The surface our binder covers is a mostly helical stretch of a spermine/spermidine acetyltransferase from Acholeplasmataceae, together with some neighboring loops. It mixes charged side chains with small hydrophobic ones and a few tyrosines.

Here is the target: MEYIEIDKKHPPLEVLNLTLKDNQKAYLDPLPVMLKEYENKDQWKAFSIHLDDECHTTIGFAISGRHGNHNTWIEDLMIDKNYQGKGYGTEAIKHLITFLVDTYHIKHVYLSCCSTNTYAFNIYSKLGFKKTNRVNEYNEDILVYTVK

And here is our starting design, a 90-residue minibinder: MTTIKPLPKGENAITLLIYIDGELIMSATVADPPDPRIVRIAIIGKPKIMVFGKLSDEDVYKAFREAAEKVGNPELADELMKAWKEVKSQ

In silico complex, binder last:
């Protein structure tokens, strides 16, 4: 897959047209809101995710970055509903971990997962994310991946 | 001027985008998966509101009222409730 940094202020239409399954829509902010929230935050990068097919089909979106000097985060990741269940989400998370470690040299990558989002939790757990036994201000579990 | 724009309706989820004077300030998603109902309200530059459980429509309205208070727009809760119910009835 190819990962392209996008302009948060002028997102491509193909990114804006990405769609989640209905049961996932409450676990992420809508793309316009996500992009607006991060548009002036230089330590947070937005990526479009593309297949290596002839058309370079846009299948997903991610935001990741650094909070201060000690923590890196995968803030948001979505794979379009028509491309889920094919391992693309798993591949994207692995890429984002590598990107964050290579960019910031921090061995701990964090994310939050709502306890009711069992689909996402199963993916993160299989990848080796572990509960920190802490929650964020919205009572979502905080998980960590530690690069060895 | 407040503008409320619904995103294309899903089977079990309704998302509203809220603009004030042409600027996006908030989103509200009400999802009714098999169980539980989830209300997620994202407010630009402010903490979001998230409520989970066996929520009544009155509980949804309470979340809309909290959002309206955070942005200093007391009429917004009734406008959100009206917009949500209009889309829900389609």
């Amino acid at each position: 897959m190819e990962y392209i940094e996008i302009d948060k202020k002028h997102p491509p239409l193909e990114v804006l047209n990405l769609t989640l399954k209905d049961n996932q829509k409450a676990y992420l902010d809508p793309l316009p809101v996500m992009l607006k929230e991060y548009e002036n935050k230089d330590q947070w990068k937005a990526f479009s995710i593309h297949l290596d097919d002839e058309c370079h089909t846009t299948i997903g979106f991610a935001i990741s970055g650094r909070h201060g000097n000690h923590n890196t985060w995968i803030e948001d990741l979505m794979i379009d509903k028509n491309y889920q269940g094919k391992g693309y989400g798993t591949e994207a998370i692995k890429h984002l971990i590598t990107f964050l470690v290579d960019t910031y040299h921090i061995k701990h990558v964090y994310l939050s997962c709502c306890s009711t989002n069992t689909y996402a939790f199963n993916i993160y757990s299989k990848l080796g994310f572990k509960k920190t036994n802490r929650v964020n201000e919205y009572n979502e579990d905080i998980l960590v991946y530690t690069v060895k | 001027m407040t503008t409320i724009k619904p995103l294309p309706k899903g089977e079990n989820a309704i998302t509203l985008l809220i603009y004030i004077d042409g600027e996006l300030i908030m989103s509200a998603t009400v999802a009714d998966p098999p169980d539980p109902r989830i209300v997620r309200i994202a407010i630009i530059g402010k903490p979001k509101i998230m409520v989970f459980g066996k929520l009544s429509d009155e509980d949804v309205y309470k979340a809309f009222r909290e959002a309206a208070e955070k942005v200093g727009n007391p009429e917004l809760a009734d406008e959100l409730m009206k917009a949500w119910k209009e889309v829900k009835s389609q």

Every structure and outcome we discuss is computed, and none has been tested by experiment. A script chooses edits to the binder and makes each variant from the best design so far, which we call the current lead.

## Variant 1: positions 11, 40 and 50

We begin with asparagine in place of Glu11, histidine in place of Arg40 and aspartate in place of Met50. Glu11 makes a backbone hydrogen bond to target Asp22, and Met50 grazes target Ala26 and Glu140. Arg40 forms a salt bridge with target Asp29 and hydrogen bonds to the target backbone at Ala26 and Tyr27.

Predicted affinity falls sharply, and no reliable binding geometry emerges. Histidine lacks arginine's reach and dependable charge, which may matter, but we cannot separate the edits.

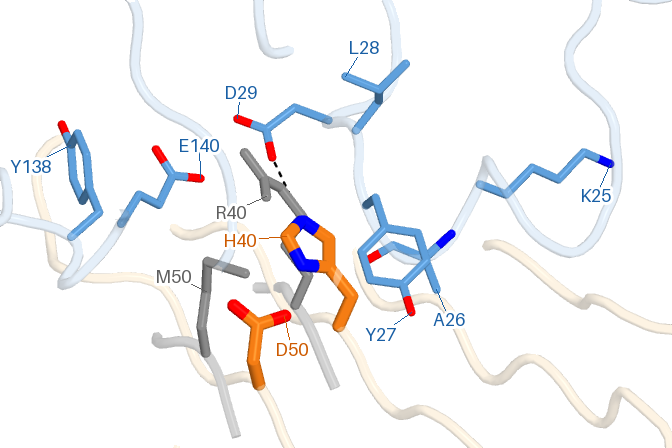
Histidine in place of Arg40 and aspartate in place of Met50, with old side chains gray, new ones orange, and target residues, including Tyr27, Asp29 and Glu140, blue. Only one of the repeated predictions is pictured each time, with dashes for its possible hydrogen bonds; only those that persist from model to model count as bonds in the text.

## Variant 2: position 24

Next comes tyrosine in place of Leu24, which rests against target Pro32 and Val33.

This variant ranks far lower, and its placement on the target is uncertain. That small hydrophobic patch probably suits leucine better than a long, rigid ring with a polar tip.

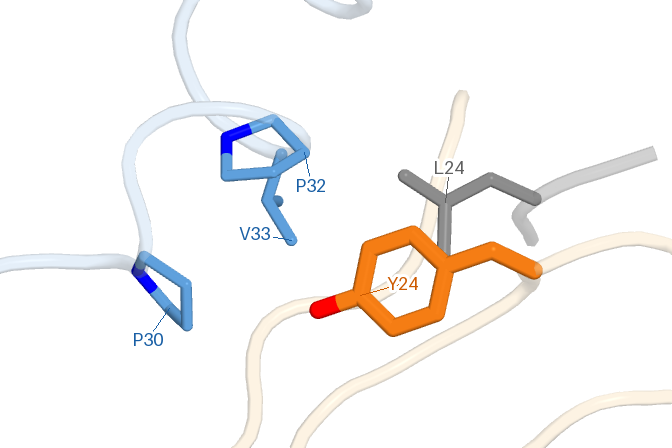
Tyrosine in place of Leu24, beside target Pro30, Pro32 and Val33.

## Variant 3: positions 24, 29 and 43

Now take proline in place of Leu24, histidine in place of Thr29 and tryptophan in place of Ile43. Leu24 covers target Pro32 and Val33, Thr29 meets target Lys25 and Ala26, and Ile43 just brushes target Glu37.

The calculation strongly disfavors the combination and finds no convincing complex. Proline may disrupt its strand's backbone hydrogen bonding, though either enlarged side chain could also contribute.

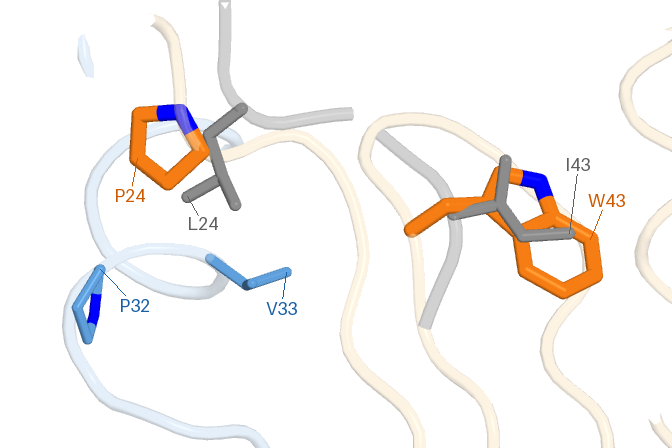
Proline in place of Leu24 and tryptophan in place of Ile43, with target Pro32 and Val33.

## Variant 4: position 42

Here we have arginine in place of Ala42, a strand residue touching target Asp29.

Predicted affinity rises, and this becomes the current lead. Arg42 lies along target Val33 and Met34 and forms salt bridges with target Asp29, Glu37 and Glu75. Binder Arg40 gains a salt bridge to target Glu140 while losing its hydrogen bond to target Ala26. The likely explanation is that a long, positive side chain reaches an acidic cluster that alanine leaves largely unengaged.

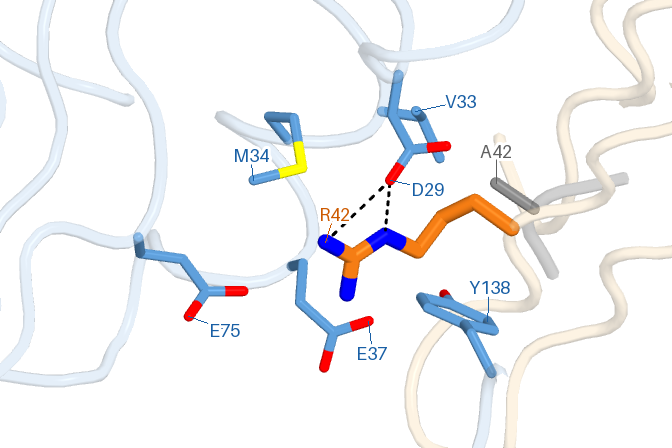
Arginine in place of Ala42, among target Asp29, Glu37 and Glu75.

## Variant 5: positions 48, 52 and 73

Consider glycine in place of Lys48, lysine in place of Phe52 and lysine in place of Asn73. Lys48 leans from a loop onto target Tyr138, Phe52 contacts target Cys114 and Thr116, and Asn73 has no lasting target partner.

The modelled interaction gets stronger, so all three edits carry forward. Gly48 makes a backbone hydrogen bond to target Glu137. Lys52 still touches target Cys114 and hydrogen bonds to target Thr116, while Lys73 remains unengaged. Loop flexibility or the new polar contacts could account for the gain.

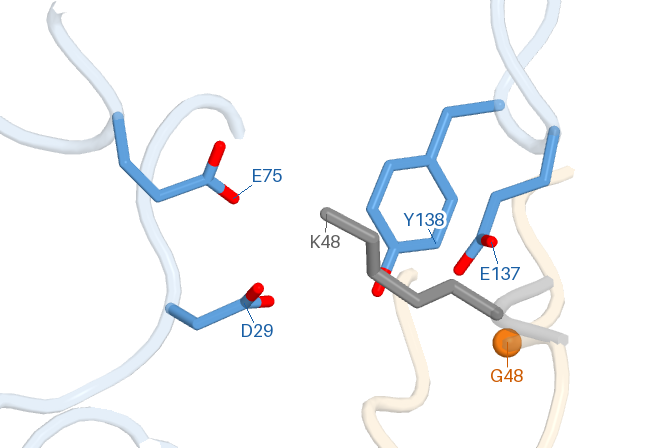
Glycine in place of Lys48, near target Glu137 and Tyr138.

## Variant 6: positions 17, 24 and 46

This variant puts arginine in place of Leu17, tyrosine in place of Leu24 and tyrosine in place of Lys46. Between them, the leucines cover target Pro30, Pro32 and Val33, while Lys46 skims target Glu137.

It underperforms badly in silico, with no dependable docked arrangement. The tyrosine at 24 may be enough, given its earlier effect, and a charge facing the target's prolines could add to the cost.

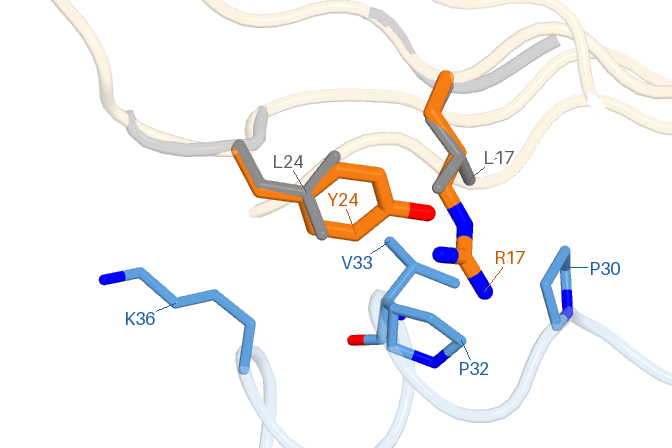
Tyrosine in place of Leu24 and arginine in place of Leu17, laid onto the earlier design's pose beside target Pro30, Pro32 and Val33.

## Variant 7: positions 31, 42 and 45

We move to glutamine in place of Ala31, valine in place of Arg42 and lysine in place of Gly45. Ala31 hardly reaches target Ala26, Arg42 pairs with target Asp29 and Glu37, and the Gly45 backbone hydrogen bonds to that same glutamate.

The result ranks far below the current lead. Gln31 meets target Asn23 and Ala26, but Val42 makes no salt bridges and Lys45 has no steady contact. Letting go of target Glu37 plausibly contributes.

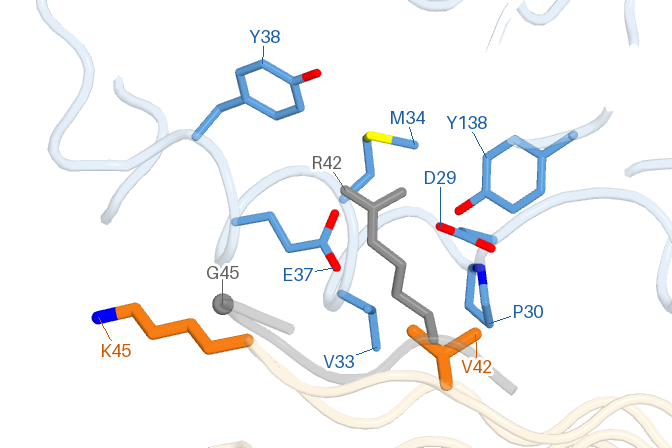
Valine in place of Arg42 and lysine in place of Gly45, near target Asp29, Val33 and Glu37.

## Variant 8: position 33

What about leucine in place of Pro33, a strand residue with no persistent target contact?

Predicted affinity is essentially unchanged, and the current lead stays. Leu33 does reach target Asn23 and Tyr27, so added contact alone apparently need not bring a gain.

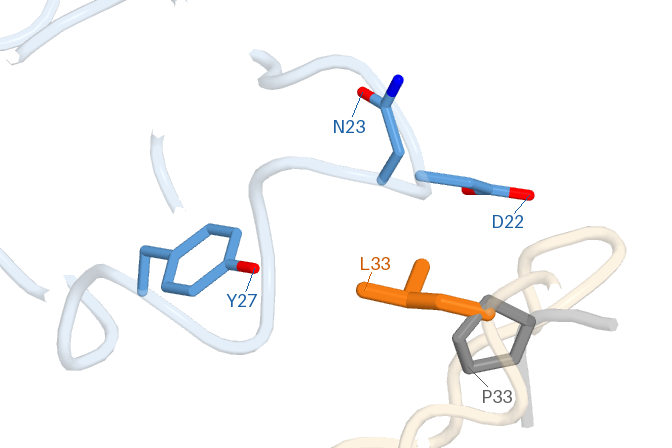
Leucine in place of Pro33, beside target Asn23 and Tyr27.

## Variant 9: positions 17, 38 and 48

The edits are methionine in place of Leu17, histidine in place of Ile38 and leucine in place of Gly48. Leu17 sits on target Pro30 and Pro32, Ile38 sits on target Ala26 and Tyr27, and Gly48 hydrogen bonds to target Glu137.

The modelled interaction gets weaker. Met17 loses target Pro32, His38 trades target Tyr27 for a hydrogen bond to target Thr116, and Leu48 shifts its backbone bond to target Tyr138. Thinner hydrophobic packing is one possible cause.

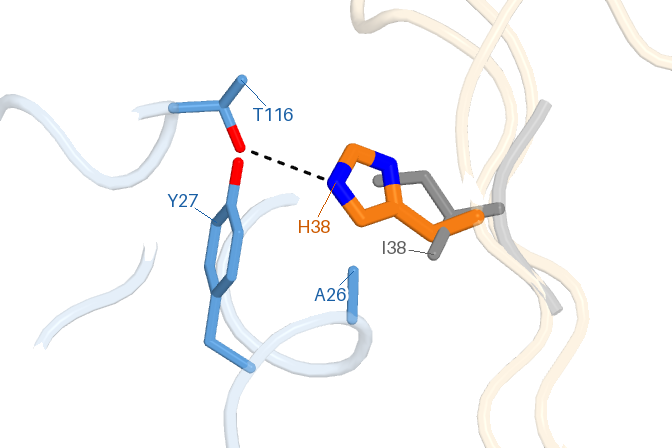
Histidine in place of Ile38, with target Ala26, Tyr27 and Thr116.

## Variant 10: positions 42, 48 and 52

Now we have tyrosine in place of Arg42, tyrosine in place of Gly48 and phenylalanine in place of Lys52. Arg42 bridges to target Asp29 and Glu37, while Gly48 and Lys52 hydrogen bond to target Glu137 and Thr116, respectively.

Predicted affinity falls steeply. Tyr42 hydrogen bonds to target Glu37 and Tyr48 to target Glu140, and Phe52 merely rests on target Thr116. Binder Arg40 also loses its bond to the target backbone. Neutral rings seem a poor exchange for positive charges on this acidic surface.

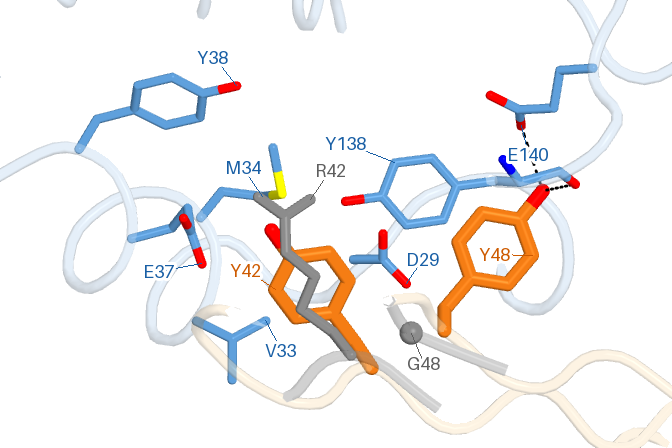
Tyrosine in place of both Arg42 and Gly48, near target Asp29, Glu37, Tyr138 and Glu140.

## Variant 11: position 24

Tyrosine in place of Leu24 returns, now alone on the current lead, where the leucine still covers target Pro32 and Val33.

The calculation heavily disfavors it. Tyr24 keeps only target Pro32, and binder Thr15, Leu17 and Ser27 each lose a contact with the same patch. The larger ring appears to disturb its neighbors' packing too.

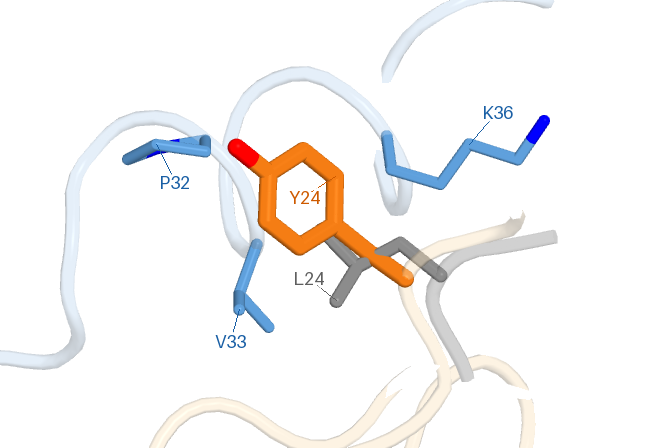
Tyrosine in place of Leu24, beside target Pro32, Val33 and Lys36.

## Variant 12: positions 15, 33 and 36

Next are serine in place of Thr15, leucine in place of Pro33 and methionine in place of Pro36. Thr15 lies against target Pro30, and neither binder proline steadily touches the target.

This variant outperforms the current lead in silico and replaces it. Ser15 only grazes target Pro30, but Leu33 reaches target Asn23, Met36 reaches target Thr116, and binder Leu7 now meets target Pro30. Broader packing may explain the gain. Since Leu33 alone is neutral, the other edits or the combination presumably matter.

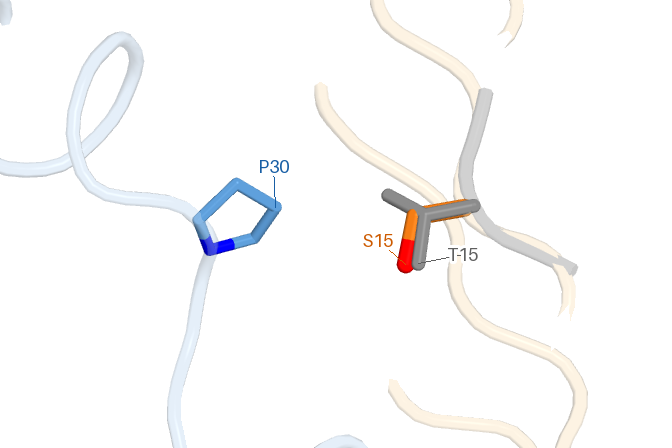
Serine in place of Thr15, next to target Pro30.

## Variant 13: position 49

Here is valine in place of Ile49, a strand residue in glancing contact with target Tyr138.

The two designs rank about level, and the edit is not kept. Val49 is just as marginal a contact, which may be why shortening it matters little, even though binder Arg40 loses its hydrogen bond to target Tyr27.

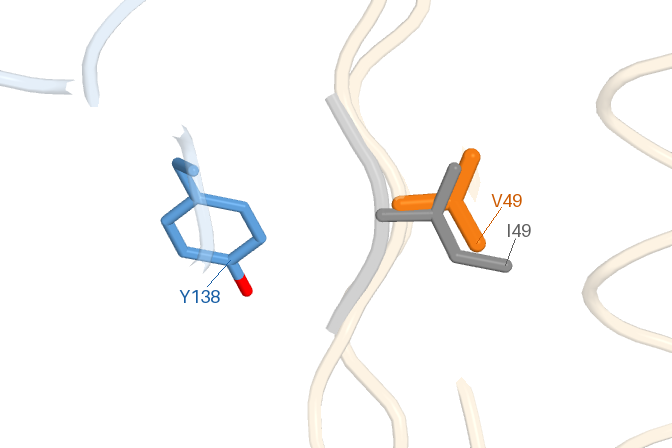
Valine in place of Ile49, near target Tyr138.

## Variant 14: position 29

Take valine in place of Thr29, which now only brushes target Lys25, Ala26 and Pro30.

The modelled interaction holds steady, and so does the current lead. Val29 settles against target Ala26 and Pro30 while binder Ala31 loses its contact with that alanine, so the changes may cancel.

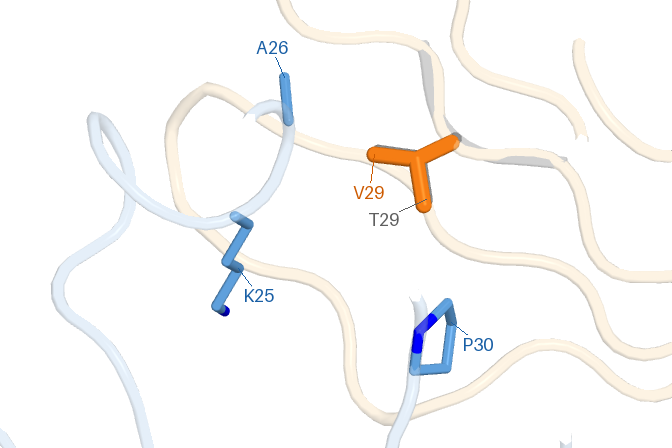
Valine in place of Thr29, with target Lys25, Ala26 and Pro30.

## Variant 15: positions 36, 42 and 45

This one combines threonine in place of Met36, tyrosine in place of Arg42 and tyrosine in place of Gly45. Met36 touches target Thr116, Arg42 engages the acidic cluster, and Gly45 hydrogen bonds to target Glu37.

It ranks lower. Thr36 no longer holds the target, and Tyr42 keeps the packing without the salt bridges. Tyr45 retains the backbone bond and adds a hydrogen bond to the backbone of target Lys36, perhaps cushioning the loss of charge.

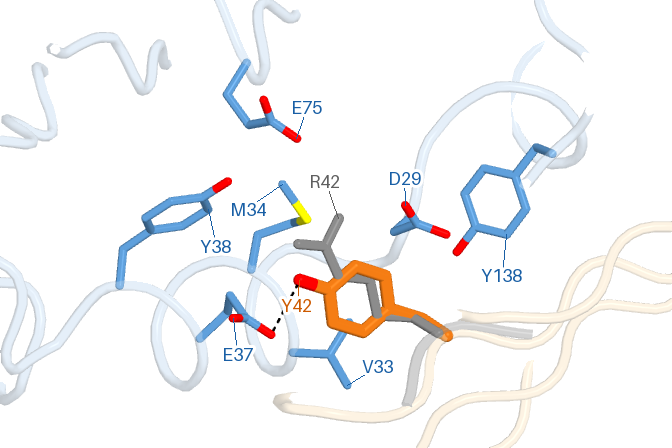
Tyrosine in place of Arg42, among target Asp29, Glu37 and Glu75.

## Variant 16: positions 13, 42 and 44

We turn to glutamate in place of Ala13, leucine in place of Arg42 and lysine in place of Ile44. Ala13 meets target Lys25, Arg42 pairs with the acidic cluster, and Ile44 lies across target Val33, Lys36 and Glu37.

Predicted affinity falls a long way, leaving no trustworthy geometry to inspect. Leucine cannot form salt bridges, and Lys44 might repel target Lys36, but either explanation is conjecture.

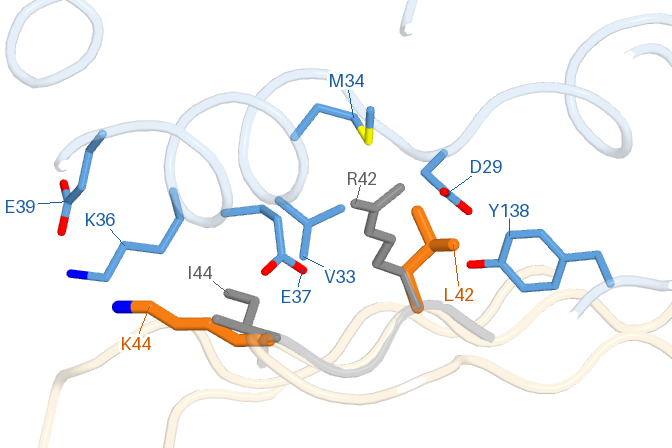
Leucine in place of Arg42 and lysine in place of Ile44, laid onto the earlier design's pose near target Asp29, Lys36 and Glu37.

## Variant 17: position 40

Now consider methionine in place of Arg40. The arginine forms salt bridges with target Asp29 and Glu140, hydrogen bonds to the backbone of target Tyr27, and leans on target Tyr138.

The modelled interaction gets much weaker. Met40 fits along the target from Ala26 to Asp29 but makes none of those polar links, and binder Arg42 loses its salt bridges to target Glu37 and Glu75. This lone edit suggests that arginine's charged head matters both directly and in supporting its neighbor.

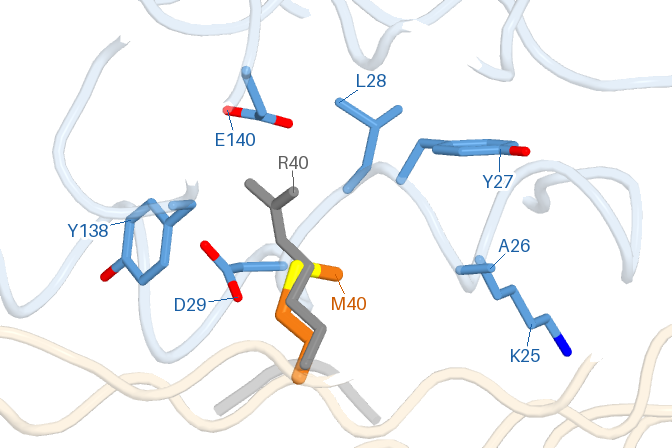
Methionine in place of Arg40, with target Tyr27, Asp29, Tyr138 and Glu140.

## Variant 18: position 50

The edit here is histidine in place of Met50, which nestles against target Tyr27 and Tyr138.

The variant underperforms in silico. His50 touches target Tyr138 and Glu140 but gives up target Tyr27, and binder Arg40 loses contact with target Tyr138. A flexible, nonpolar chain probably fits these rings better.

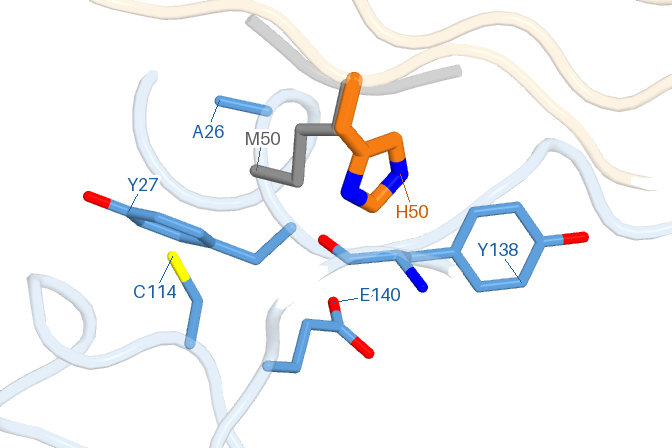
Histidine in place of Met50, near target Tyr27, Tyr138 and Glu140.

## Variant 19: positions 13, 42 and 52

Here we have glycine in place of Ala13, methionine in place of Arg42 and proline in place of Lys52. Ala13 contacts target Lys25, Arg42 bridges the acidic cluster, and Lys52 rests on target Cys114 and Thr116.

The calculation disfavors this set. Gly13 scarcely reaches the target, Pro52 loses steady contact, and Met42 preserves packing but no salt bridges. Lost charge again seems relevant, although the edits are not tested separately.

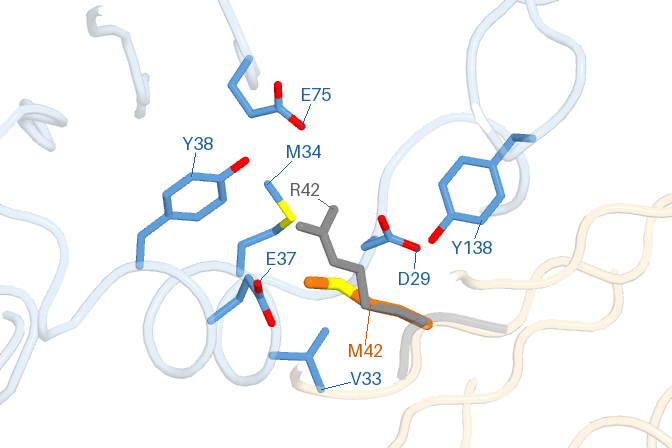
Methionine in place of Arg42, among target Asp29, Glu37 and Glu75.

## The resulting design

Variant 12 is the best overall, with predicted affinity far above the start and a confidently modelled interface. It carries Arg42 from variant 4, then Gly48, Lys52 and Lys73 from variant 5, and its own Ser15, Leu33 and Met36.

Its sequence is: MTTIKPLPKGENAISLLIYIDGELIMSATVADLPDMRIVRIRIIGKPGIMVKGKLSDEDVYKAFREAAEKVGKPELADELMKAWKEVKSQ

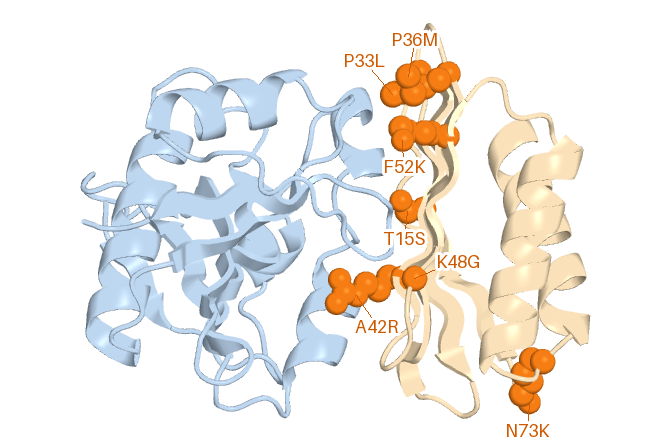
The whole final complex, with the target pale blue, the binder pale orange, and side chains that differ from the start as orange spheres.

So what does this target want? Above all, the predictions favor arginines at binder positions 40 and 42, reaching from one strand toward target Asp29, Glu37, Glu75 and Glu140. They also favor leucine at 24 against target Pro32 and Val33, and methionine at 50 against target Tyr27 and Tyr138. Single edits support each of these choices.

The evidence is less direct for the binder's hydrophobic Leu17, Met36, Ile38 and Ile44, its loop glycines at 45 and 48, and Lys52, because these change only alongside other positions. Binder positions 29 and 49 tolerate valine.

The predictions argue against neutral replacements for either arginine, even ones that preserve packing, and against tyrosine at 24 or histidine at 50. The favored binder offers long, positive side chains to the target's acids and well-fitted aliphatic ones to the hydrophobic patch beside them.